The target is a DUF1566 domain-containing protein from Burkholderiaceae, and the sequence used here may be a single domain of it. The site in question is a short stretch of strand and its surrounding loops, and the binder is a 115-residue nanobody (VHH).

Target sequence: MDCYPCVLPISAPPEIGEYWPGQGGIYAGIMPDWSGGTSPQHLIFSVHEGTDLQWGGYLASEPHARSPYDGALNTNALVRSTYAHPAATWADKYQKDGHADFHLPSRRELDVGYATIEEQFSASHWYWSSTEESATAAQGRNATQTGLDSLFKTFPGRVRAVRTVPAGATDH

Starting nanobody: EVQLVESGGGLVQTGDSLRLSCAASGSTISNYDMAWFRQAPGKQRELVARVFSDGRTDYADFAKVRFTISRDTAKQTVYLQMSSLRPEDTAVYYCAVFTPFGPYWGQGTQVTVSS

Folding the sequences together gives this model.
């Protein structure tokens, strides 16, 4: 029997904030349905971080990386760009528990992490999202500077990678 | 190549004002975004205020009321006017310019606010 790719049973999600065995990271909960009509997705954050990484592409607009919701879409645009995007590249290359479908979280995916698993992040460091603000700035968060929504693309920030799993795919 | 030199730091008392200056050489600062950051011991540098190449300004929440960033392109200088200083404002203050080749930082100026 050839089993590649194979659909294997996925364990039920753990409690929010706990490592999801076999799924590559910390369970952050279900993505809110901000746009309506989308399939529910479990959101999983990497345990490991990228550090001292620029968003990249200062003065180069990335119009296909502006989704506040779809970090995979944004990340794909950034890694395929003619300009280097170290934060997105780090997240795209991240692998854990046999999964390689990680991406740089969108602004809203990052917001979910801060809402449900904030203690897993450094309180004093800037974390990048994949969402572009402008040619010179990209969105992200810092827990101690809650009014700051973006920083310049060349700022050396931290990165967590995320992946999603459809909420109907789990076995109990 | 851009060189940045900060000045105007020092020891002051709670409630005092200070004006920090950042003199730039080697490039025209009006072409780029510039900012003031600060770093207290054991913490990452945090944004205080920024001025974009188009002249717009923006502030961290703690700075919005008490601090003002301004730019004098003729003198190639960016300023941070700080008022109503508090002990939690104690930090090394850094000027930065953001270019396609990365950020350039000054060496910093110490601000110490005694209670």
């Amino acid at each position: 029997m050839d089993c590649y790719p194979c659909v294997l049973p996925i364990s039920a999600p753990p409690e929010i904030g706990e490592y999801w065995p076999g799924q590559g990271g910390i369970y952050a909960g279900i993505m809110p349905d901000w746009s309506g009509g989308t399939s529910p997705q479990h959101l999983i954050f990497s345990v490991h971080e990228g550090t001292d990484l620029q968003w990249g592409g200062y003065l180069a607009s990335e119009p296909h990386a502006r989704s506040p919701y779809d970090g995979a879409l944004n990340t794909n645009a950034l890694v395929r760009s003619t300009y280097a995007h170290p934060a997105a590249t780090w997240a795209d290359k991240y692998q854990k528990d046999g999964h390689a479908d990680f991406h740089l979280p969108s602004r809203r995916e990052l917001d979910v992490g801060y809402a449900t698993i904030e203690e897993q992040f450094s309180a004093s460091h800037w974390y990048w999202s994949s969402t572009e603000e402008s040619a010179t700035a990209a969105q992200g968060r810092n827990a101690t500077q809650t009014g700051l929504d973006s920083l310049f693309k060349t700022f050396p920030g931290r990165v967590r990678a995320v992946r999603t799993v459809p909420a109907g795919a789990t076995d109990h | 190549e851009v060189q940045l030199v900060e000045s105007g730091g020092g020891l002051v008392q709670t409630g005092d004002s200070l004006r920090l200056s950042c003199a730039a050489s080697g490039s025209t600062i009006s072409n780029y975004d510039m900012a003031w950051f600060r770093q207290a011991p054991g913490k990452q540098r945090e944004l205080v205020a920024r001025v974009f190449s188009d002249g717009r300004t923006d502030y961290a929440d703690f700075a919005k009321v008490r601090f003002t960033i301004s730019r004098d392109t003729a003198k190639q200088t960016v300023y941070l006017q700080m008022s109503s200083l508090r002990p939690e404002d104690t930090a090394v203050y850094y000027c930065a310019v953001f270019t396609p080749f990365g950020p350039y930082w000054g060496q910093g100026t110490q601000v110490t606010v005694s209670s």

Residues are numbered sequentially along each chain, not by an antibody scheme. All structures and binding outcomes here are computer predictions, not measurements. Each mutant is made from the current lead, the best design so far, and compared with it. At first that is the starting nanobody, which the model cannot place reliably on the target.

Q: What happens when the binder takes Asp33Phe in CDR1 with Thr99Trp and Pro103Thr in CDR3?

A: Predicted binding is weaker. The mutant adds two large aromatic side chains and gives up a charge and a proline. Neither it nor the starting design has a dependable pose, so contacts cannot explain the loss.

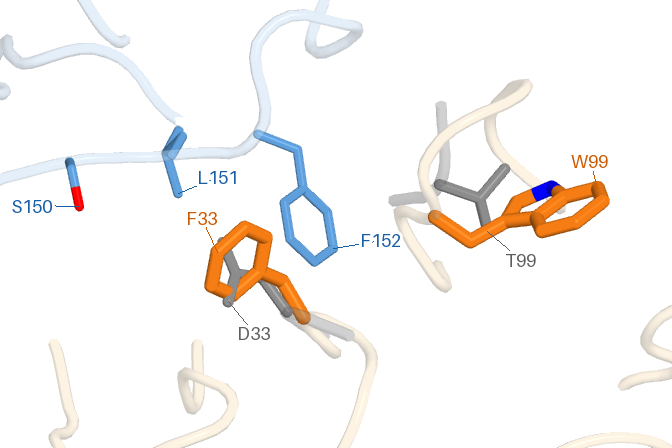
Asp33Phe and Thr99Trp near target Ser150, Leu151 and Phe152, with the old binder overlaid on the new pose; old side chains are gray, new ones orange and target residues blue. The close-ups each come from a single predicted structure, whose polar contacts are dashed; the discussion ignores those that don't recur across predictions.

Q: How does Pro100Phe, in CDR3, fare on its own?

A: It weakens predicted binding. A bulky aromatic replaces a ring that restricts the loop's backbone, but the binder's placement is uncertain both before and after, leaving no contacts to compare.

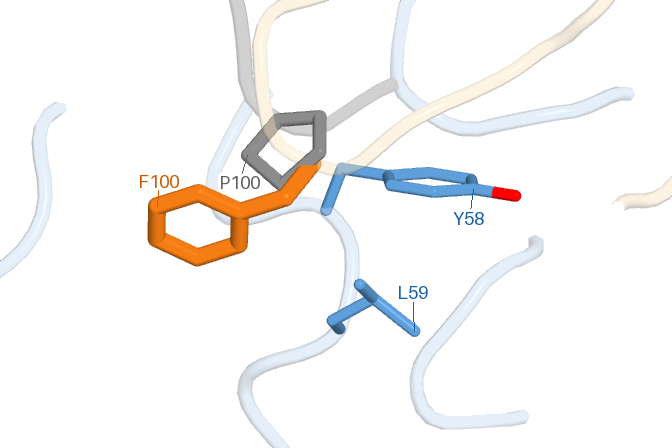
Pro100Phe beside target Tyr58 and Leu59.

Q: What do Asp33Glu and Met34Leu do together in CDR1?

A: Predicted binding is weaker, and the starting design remains the current lead. Both mutations are conservative, one lengthening an acid and the other exchanging hydrophobic side chains. There is still no trustworthy pose from which to judge either.

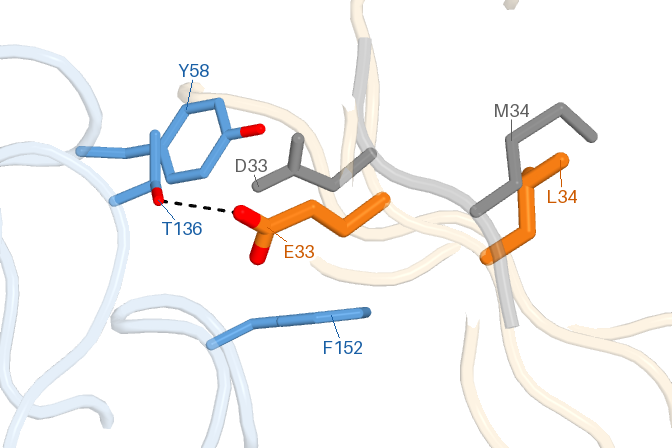
Asp33Glu and Met34Leu with target Tyr58, Thr136 and Phe152.

Q: What follows from Tyr32Leu and Asp33Glu in CDR1, plus Pro103Ser in CDR3?

A: Predicted binding is stronger, and this mutant becomes the current lead. The binder now takes a defined position. Its Glu33 hydrogen bonds to target Tyr58 and Thr136 and rests against Thr136 and Phe152; a carboxylate is a natural partner for hydroxyl-bearing residues. Binder Ser103 grazes target Thr154 and Pro156, while Leu32 makes no lasting contact. Glu33 cannot take sole credit, since the previous mutant also carries it, so its value probably depends on the residues around it.

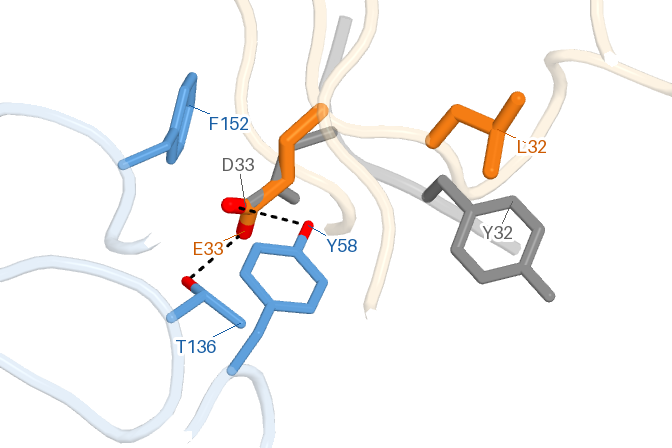
Asp33Glu and Tyr32Leu with target Tyr58, Thr136 and Phe152.

Q: How does the binder respond to Asp58Lys and Tyr59Ser in CDR2, with Phe98Trp in CDR3?

A: Predicted binding is far weaker, and the pose becomes uncertain. In the current lead, binder Asp58 lies against target Leu148, which binder Tyr59 just brushes. Binder Phe98 nestles against target Phe152 and Phe155, and its backbone hydrogen bonds to target Tyr58. The charge reversal or the larger ring could upset this arrangement, but the three effects cannot be separated.

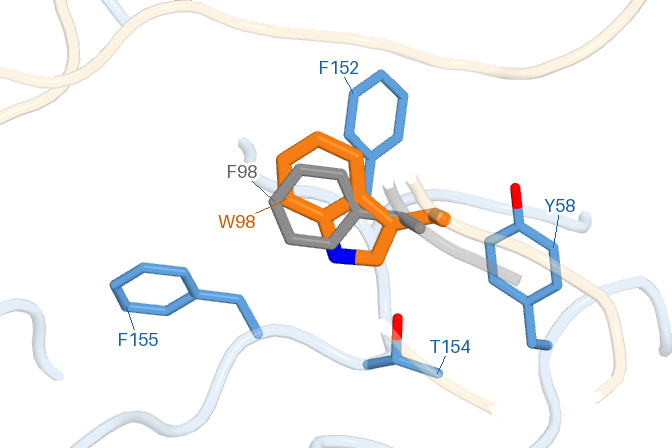
Phe98Trp overlaid on the earlier pose, among target Tyr58, Phe152, Thr154 and Phe155.

Q: What does the single CDR2 mutation Asp58Leu do?

A: It makes predicted binding much weaker. Leucine might seem a good match for target Leu148, the aspartate's neighbor, yet the mutant has no reliable placement. The aspartate apparently supplies something that hydrophobic contact cannot replace.

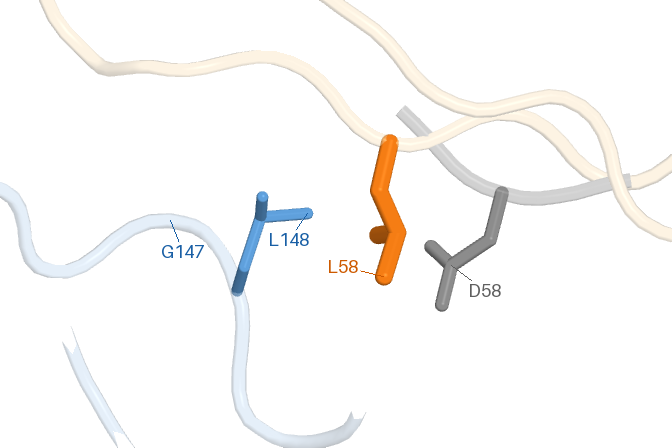
Asp58Leu near target Gly147 and Leu148.

Q: What is the effect of Met34Trp in CDR1?

A: Predicted binding is weaker. Binder Met34 only skims target Phe152, and with tryptophan the pose is no longer clear. This position usually points into an antibody domain's core, so the large ring may disturb the support for CDR1.

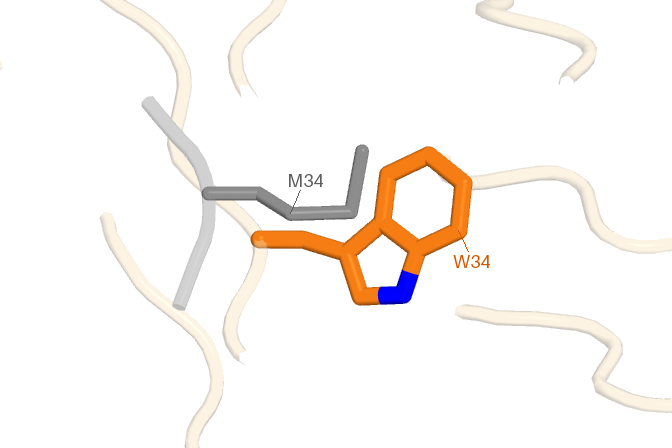
Met34Trp, with no target residue close enough to be drawn.

Q: How does Asp58Asn, in CDR2, compare with the current lead?

A: Its predicted binding is far weaker. Asparagine has nearly the shape of the aspartate that meets target Leu148, but the model can no longer settle on a pose. Taken with Asp58Leu, this suggests that the negative charge matters, although contact with a leucine does not explain why.

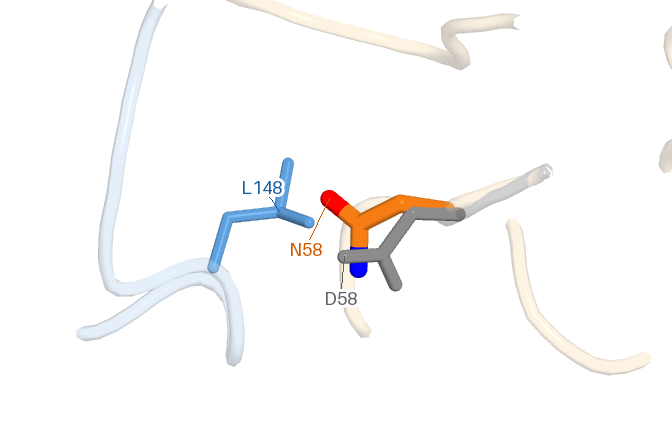
Asp58Asn overlaid on the earlier pose, beside target Leu148.

Q: What comes of Pro100Ile in CDR3?

A: Much weaker binding is predicted. Binder Pro100 sits against target Tyr58, whereas the isoleucine mutant cannot be placed with confidence. Proline pairs well with aromatic rings and also stiffens a loop, so hydrophobic bulk is probably a poor substitute. The earlier Pro100Phe result fits that reading.

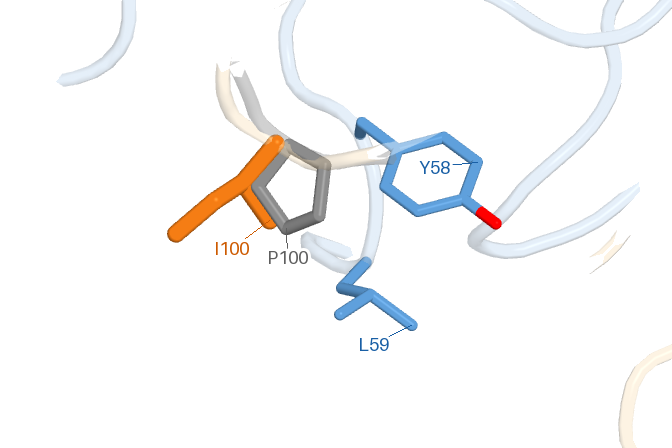
Pro100Ile beside target Tyr58 and Leu59.

Q: What about Phe101Ser, one step further along CDR3?

A: Predicted binding is far stronger, and Ser101 joins the current lead. Binder Phe101 has no consistent contact with the target, and the serine only brushes target Gln54, too little to explain so large a gain. Replacing an unused aromatic with a small polar group may let the loop settle more easily.

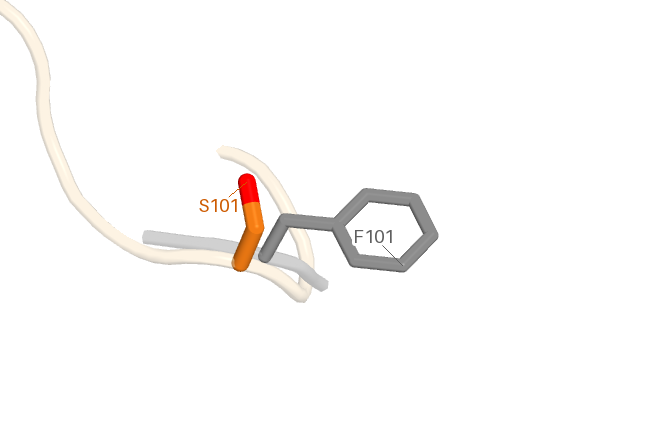
Phe101Ser, with no target residue near enough to appear.

Q: What happens with Glu33Tyr in CDR1?

A: The mutant is predicted to bind far more weakly. Binder Glu33 hydrogen bonds to target Tyr58 and Thr136, while tyrosine leaves the pose unresolved. Tyrosine can form hydrogen bonds too, but its rigid, neutral ring probably cannot reproduce the carboxylate's fit.

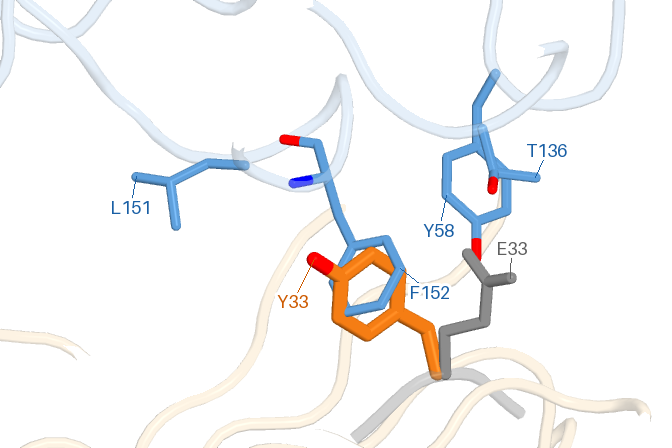
Glu33Tyr overlaid on the earlier pose, with target Tyr58, Thr136, Leu151 and Phe152.

Q: How do Arg50Lys in CDR2 and Ser103Asn in CDR3 fare together?

A: Predicted binding is much weaker, with no dependable pose. Binder Arg50 forms hydrogen bonds with target Ser150, including its backbone, and leans on Phe152; binder Ser103 lightly meets target Thr154 and Pro156. Lysine keeps the charge but lacks arginine's flat array of hydrogen bond donors. That is a plausible cause, though Asn103 may contribute.

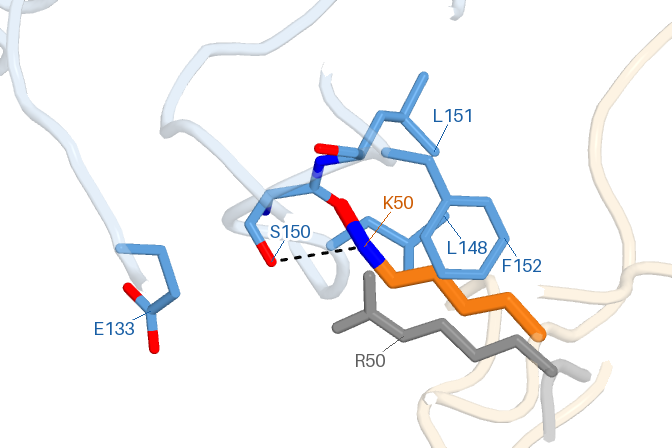
Arg50Lys among target Glu133, Leu148, Ser150, Leu151 and Phe152.

Q: What results from Glu33Thr, Phe52Val and Ser103Lys, one in each CDR?

A: They leave predicted binding far weaker and the placement uncertain. Binder Glu33 and Phe52 both lie against target Phe152, and shorter side chains may lose that packing along with the glutamate's hydrogen bonds. Lys103 also puts a long, charged group where serine grazes the target. No single mutation can be blamed.

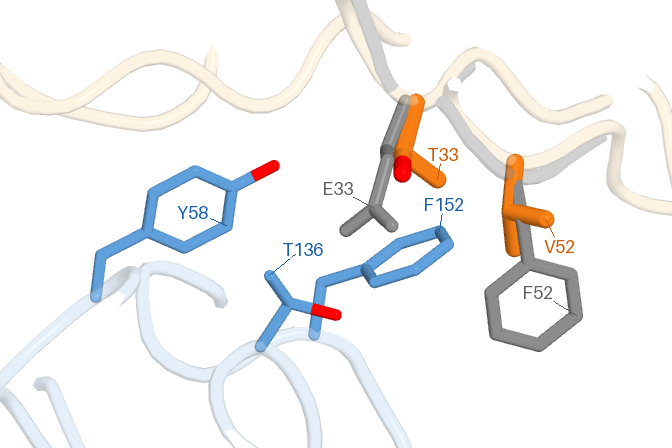
Glu33Thr and Phe52Val overlaid on the earlier pose, with target Tyr58, Thr136 and Phe152.

Q: What does Gly102Gln do in CDR3?

A: Predicted binding becomes far weaker. Both residues make only glancing contact with target Gln54 and Thr154, and binder Ser101 even gains a backbone hydrogen bond to Gln54. The contacts do not account for the loss; perhaps the loop needs a backbone bend that glycine adopts easily.

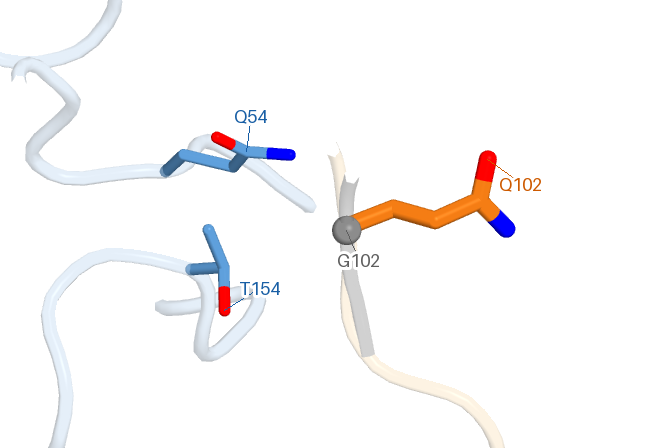
Gly102Gln near target Gln54 and Thr154.

Q: How does the binder fare with Asp58Glu in CDR2?

A: Predicted binding is weaker. The pose stays defined, but packing against target Leu148 dwindles to a faint touch. The loss is milder than with leucine or asparagine, suggesting that the charge helps and that aspartate's shorter reach fits best.

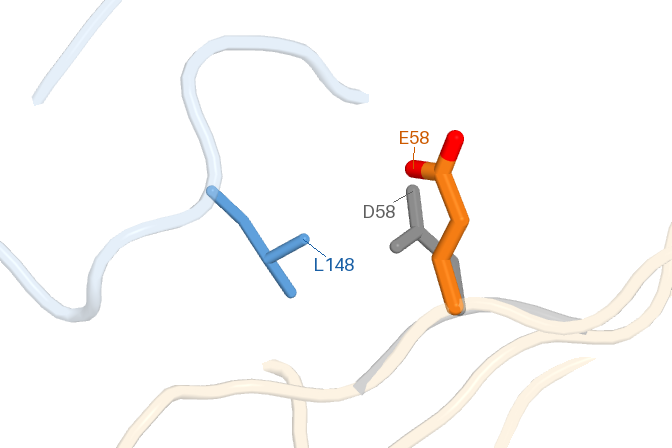
Asp58Glu beside target Leu148.

Q: What is the outcome of Met34Leu in CDR1 with Ser53Leu in CDR2?

A: Stronger binding is predicted, and both mutations pass into the current lead. Binder Leu34 skims target Phe152 just as methionine does. Binder Leu53 reaches lightly to target Leu59 and Thr136, where serine has no steady partner. A little extra hydrophobic contact or better internal packing could explain the gain, but neither mutation is tested alone.

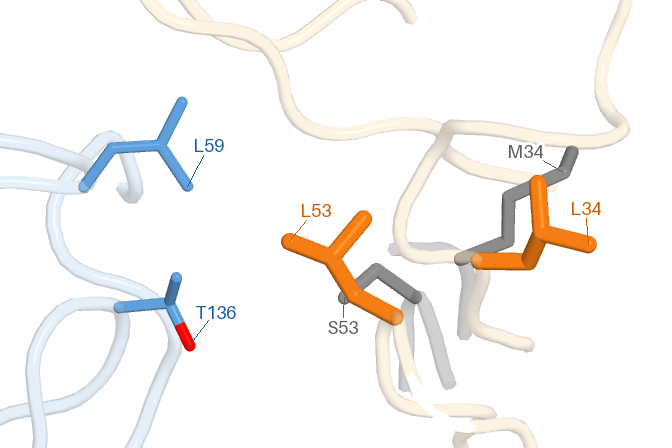
Met34Leu and Ser53Leu with target Leu59 and Thr136.

Q: What happens with Thr28Asp and Asn31Asp in CDR1, plus Gly55Asp in CDR2?

A: Predicted binding is far weaker. None of these positions holds a contact with the target before or after, yet the interface shifts. Binder Phe98 moves its backbone hydrogen bond and packing from target Tyr58 to Thr154, binder Glu33 gains packing against that tyrosine, and binder Trp105 loses target Phe155. The added negative charge or altered loop shapes may be acting indirectly.

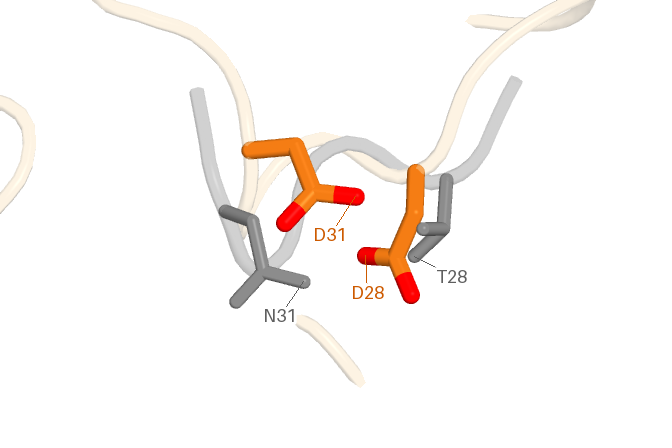
Asn31Asp and Thr28Asp, with no target residue within drawing distance.

Q: What do Glu33His in CDR1 and Gly102His in CDR3 do together?

A: They make predicted binding much weaker, and the pose is unreliable. The mutant gives up both the carboxylate that bonds to target Tyr58 and Thr136 and the glycine beside target Gln54 and Thr154. Each position is sensitive to a single mutation, so either change could be responsible.

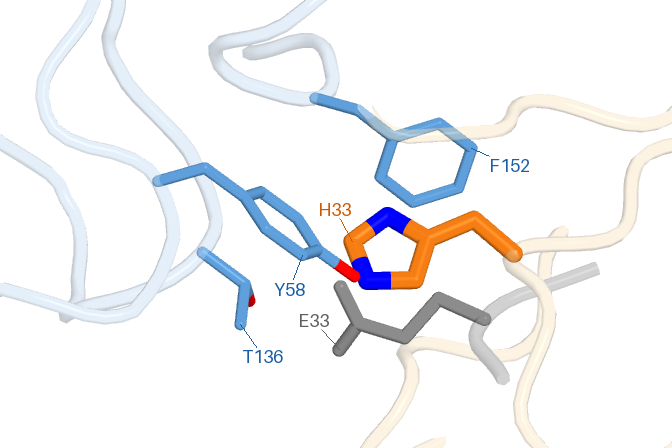
Glu33His with target Tyr58, Thr136 and Phe152.

The best design overall carries Tyr32Leu, Asp33Glu, Met34Leu, Ser53Leu, Phe101Ser and Pro103Ser. Its predicted binding is far stronger than that of the starting nanobody, and its interface is modelled with confidence.

Final sequence: EVQLVESGGGLVQTGDSLRLSCAASGSTISNLELAWFRQAPGKQRELVARVFLDGRTDYADFAKVRFTISRDTAKQTVYLQMSSLRPEDTAVYYCAVFTPSGSYWGQGTQVTVSS

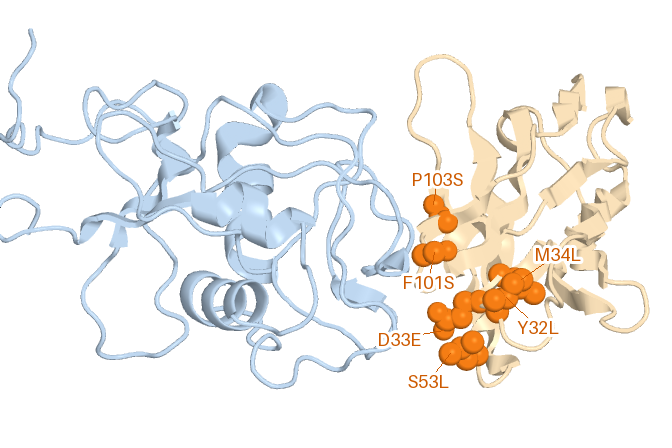
The whole final complex, with the target pale blue, the binder pale orange and side chains that differ from the start as orange spheres.

The predictions favor a binder that surrounds target Tyr58, Phe152 and Phe155 with close packing and well-placed hydrogen bonds. On the binder, that means glutamate at 33 for target Tyr58 and Thr136, arginine at 50 for target Ser150, phenylalanines at 52 and 98 for the aromatic patch, and proline at 100 against target Tyr58 and Leu59. The case for binder Arg50, Phe52 and Phe98 rests on contacts and combined mutations only. At binder position 58, next to target Leu148, aspartate outperforms every replacement tried.

The framework also carries part of the modelled interface, though no mutant tests it. Binder Phe37, Leu47 and Trp105 cover the hydrophobic target residues Leu148, Leu151 and Phe155. Binder Gln44 hydrogen bonds to target Asn142, and binder Asp61 pairs backbone to backbone with target Thr146.

Around this core, the predictions favor small residues at binder positions 101 to 103, especially serine at 101 and glycine at 102, and accommodate leucines at 32, 34 and 53. They argue against rings at 33, tryptophan at 34, loss of the charge at 58, replacement of Pro100, and the combined addition of aspartates at 28, 31 and 55.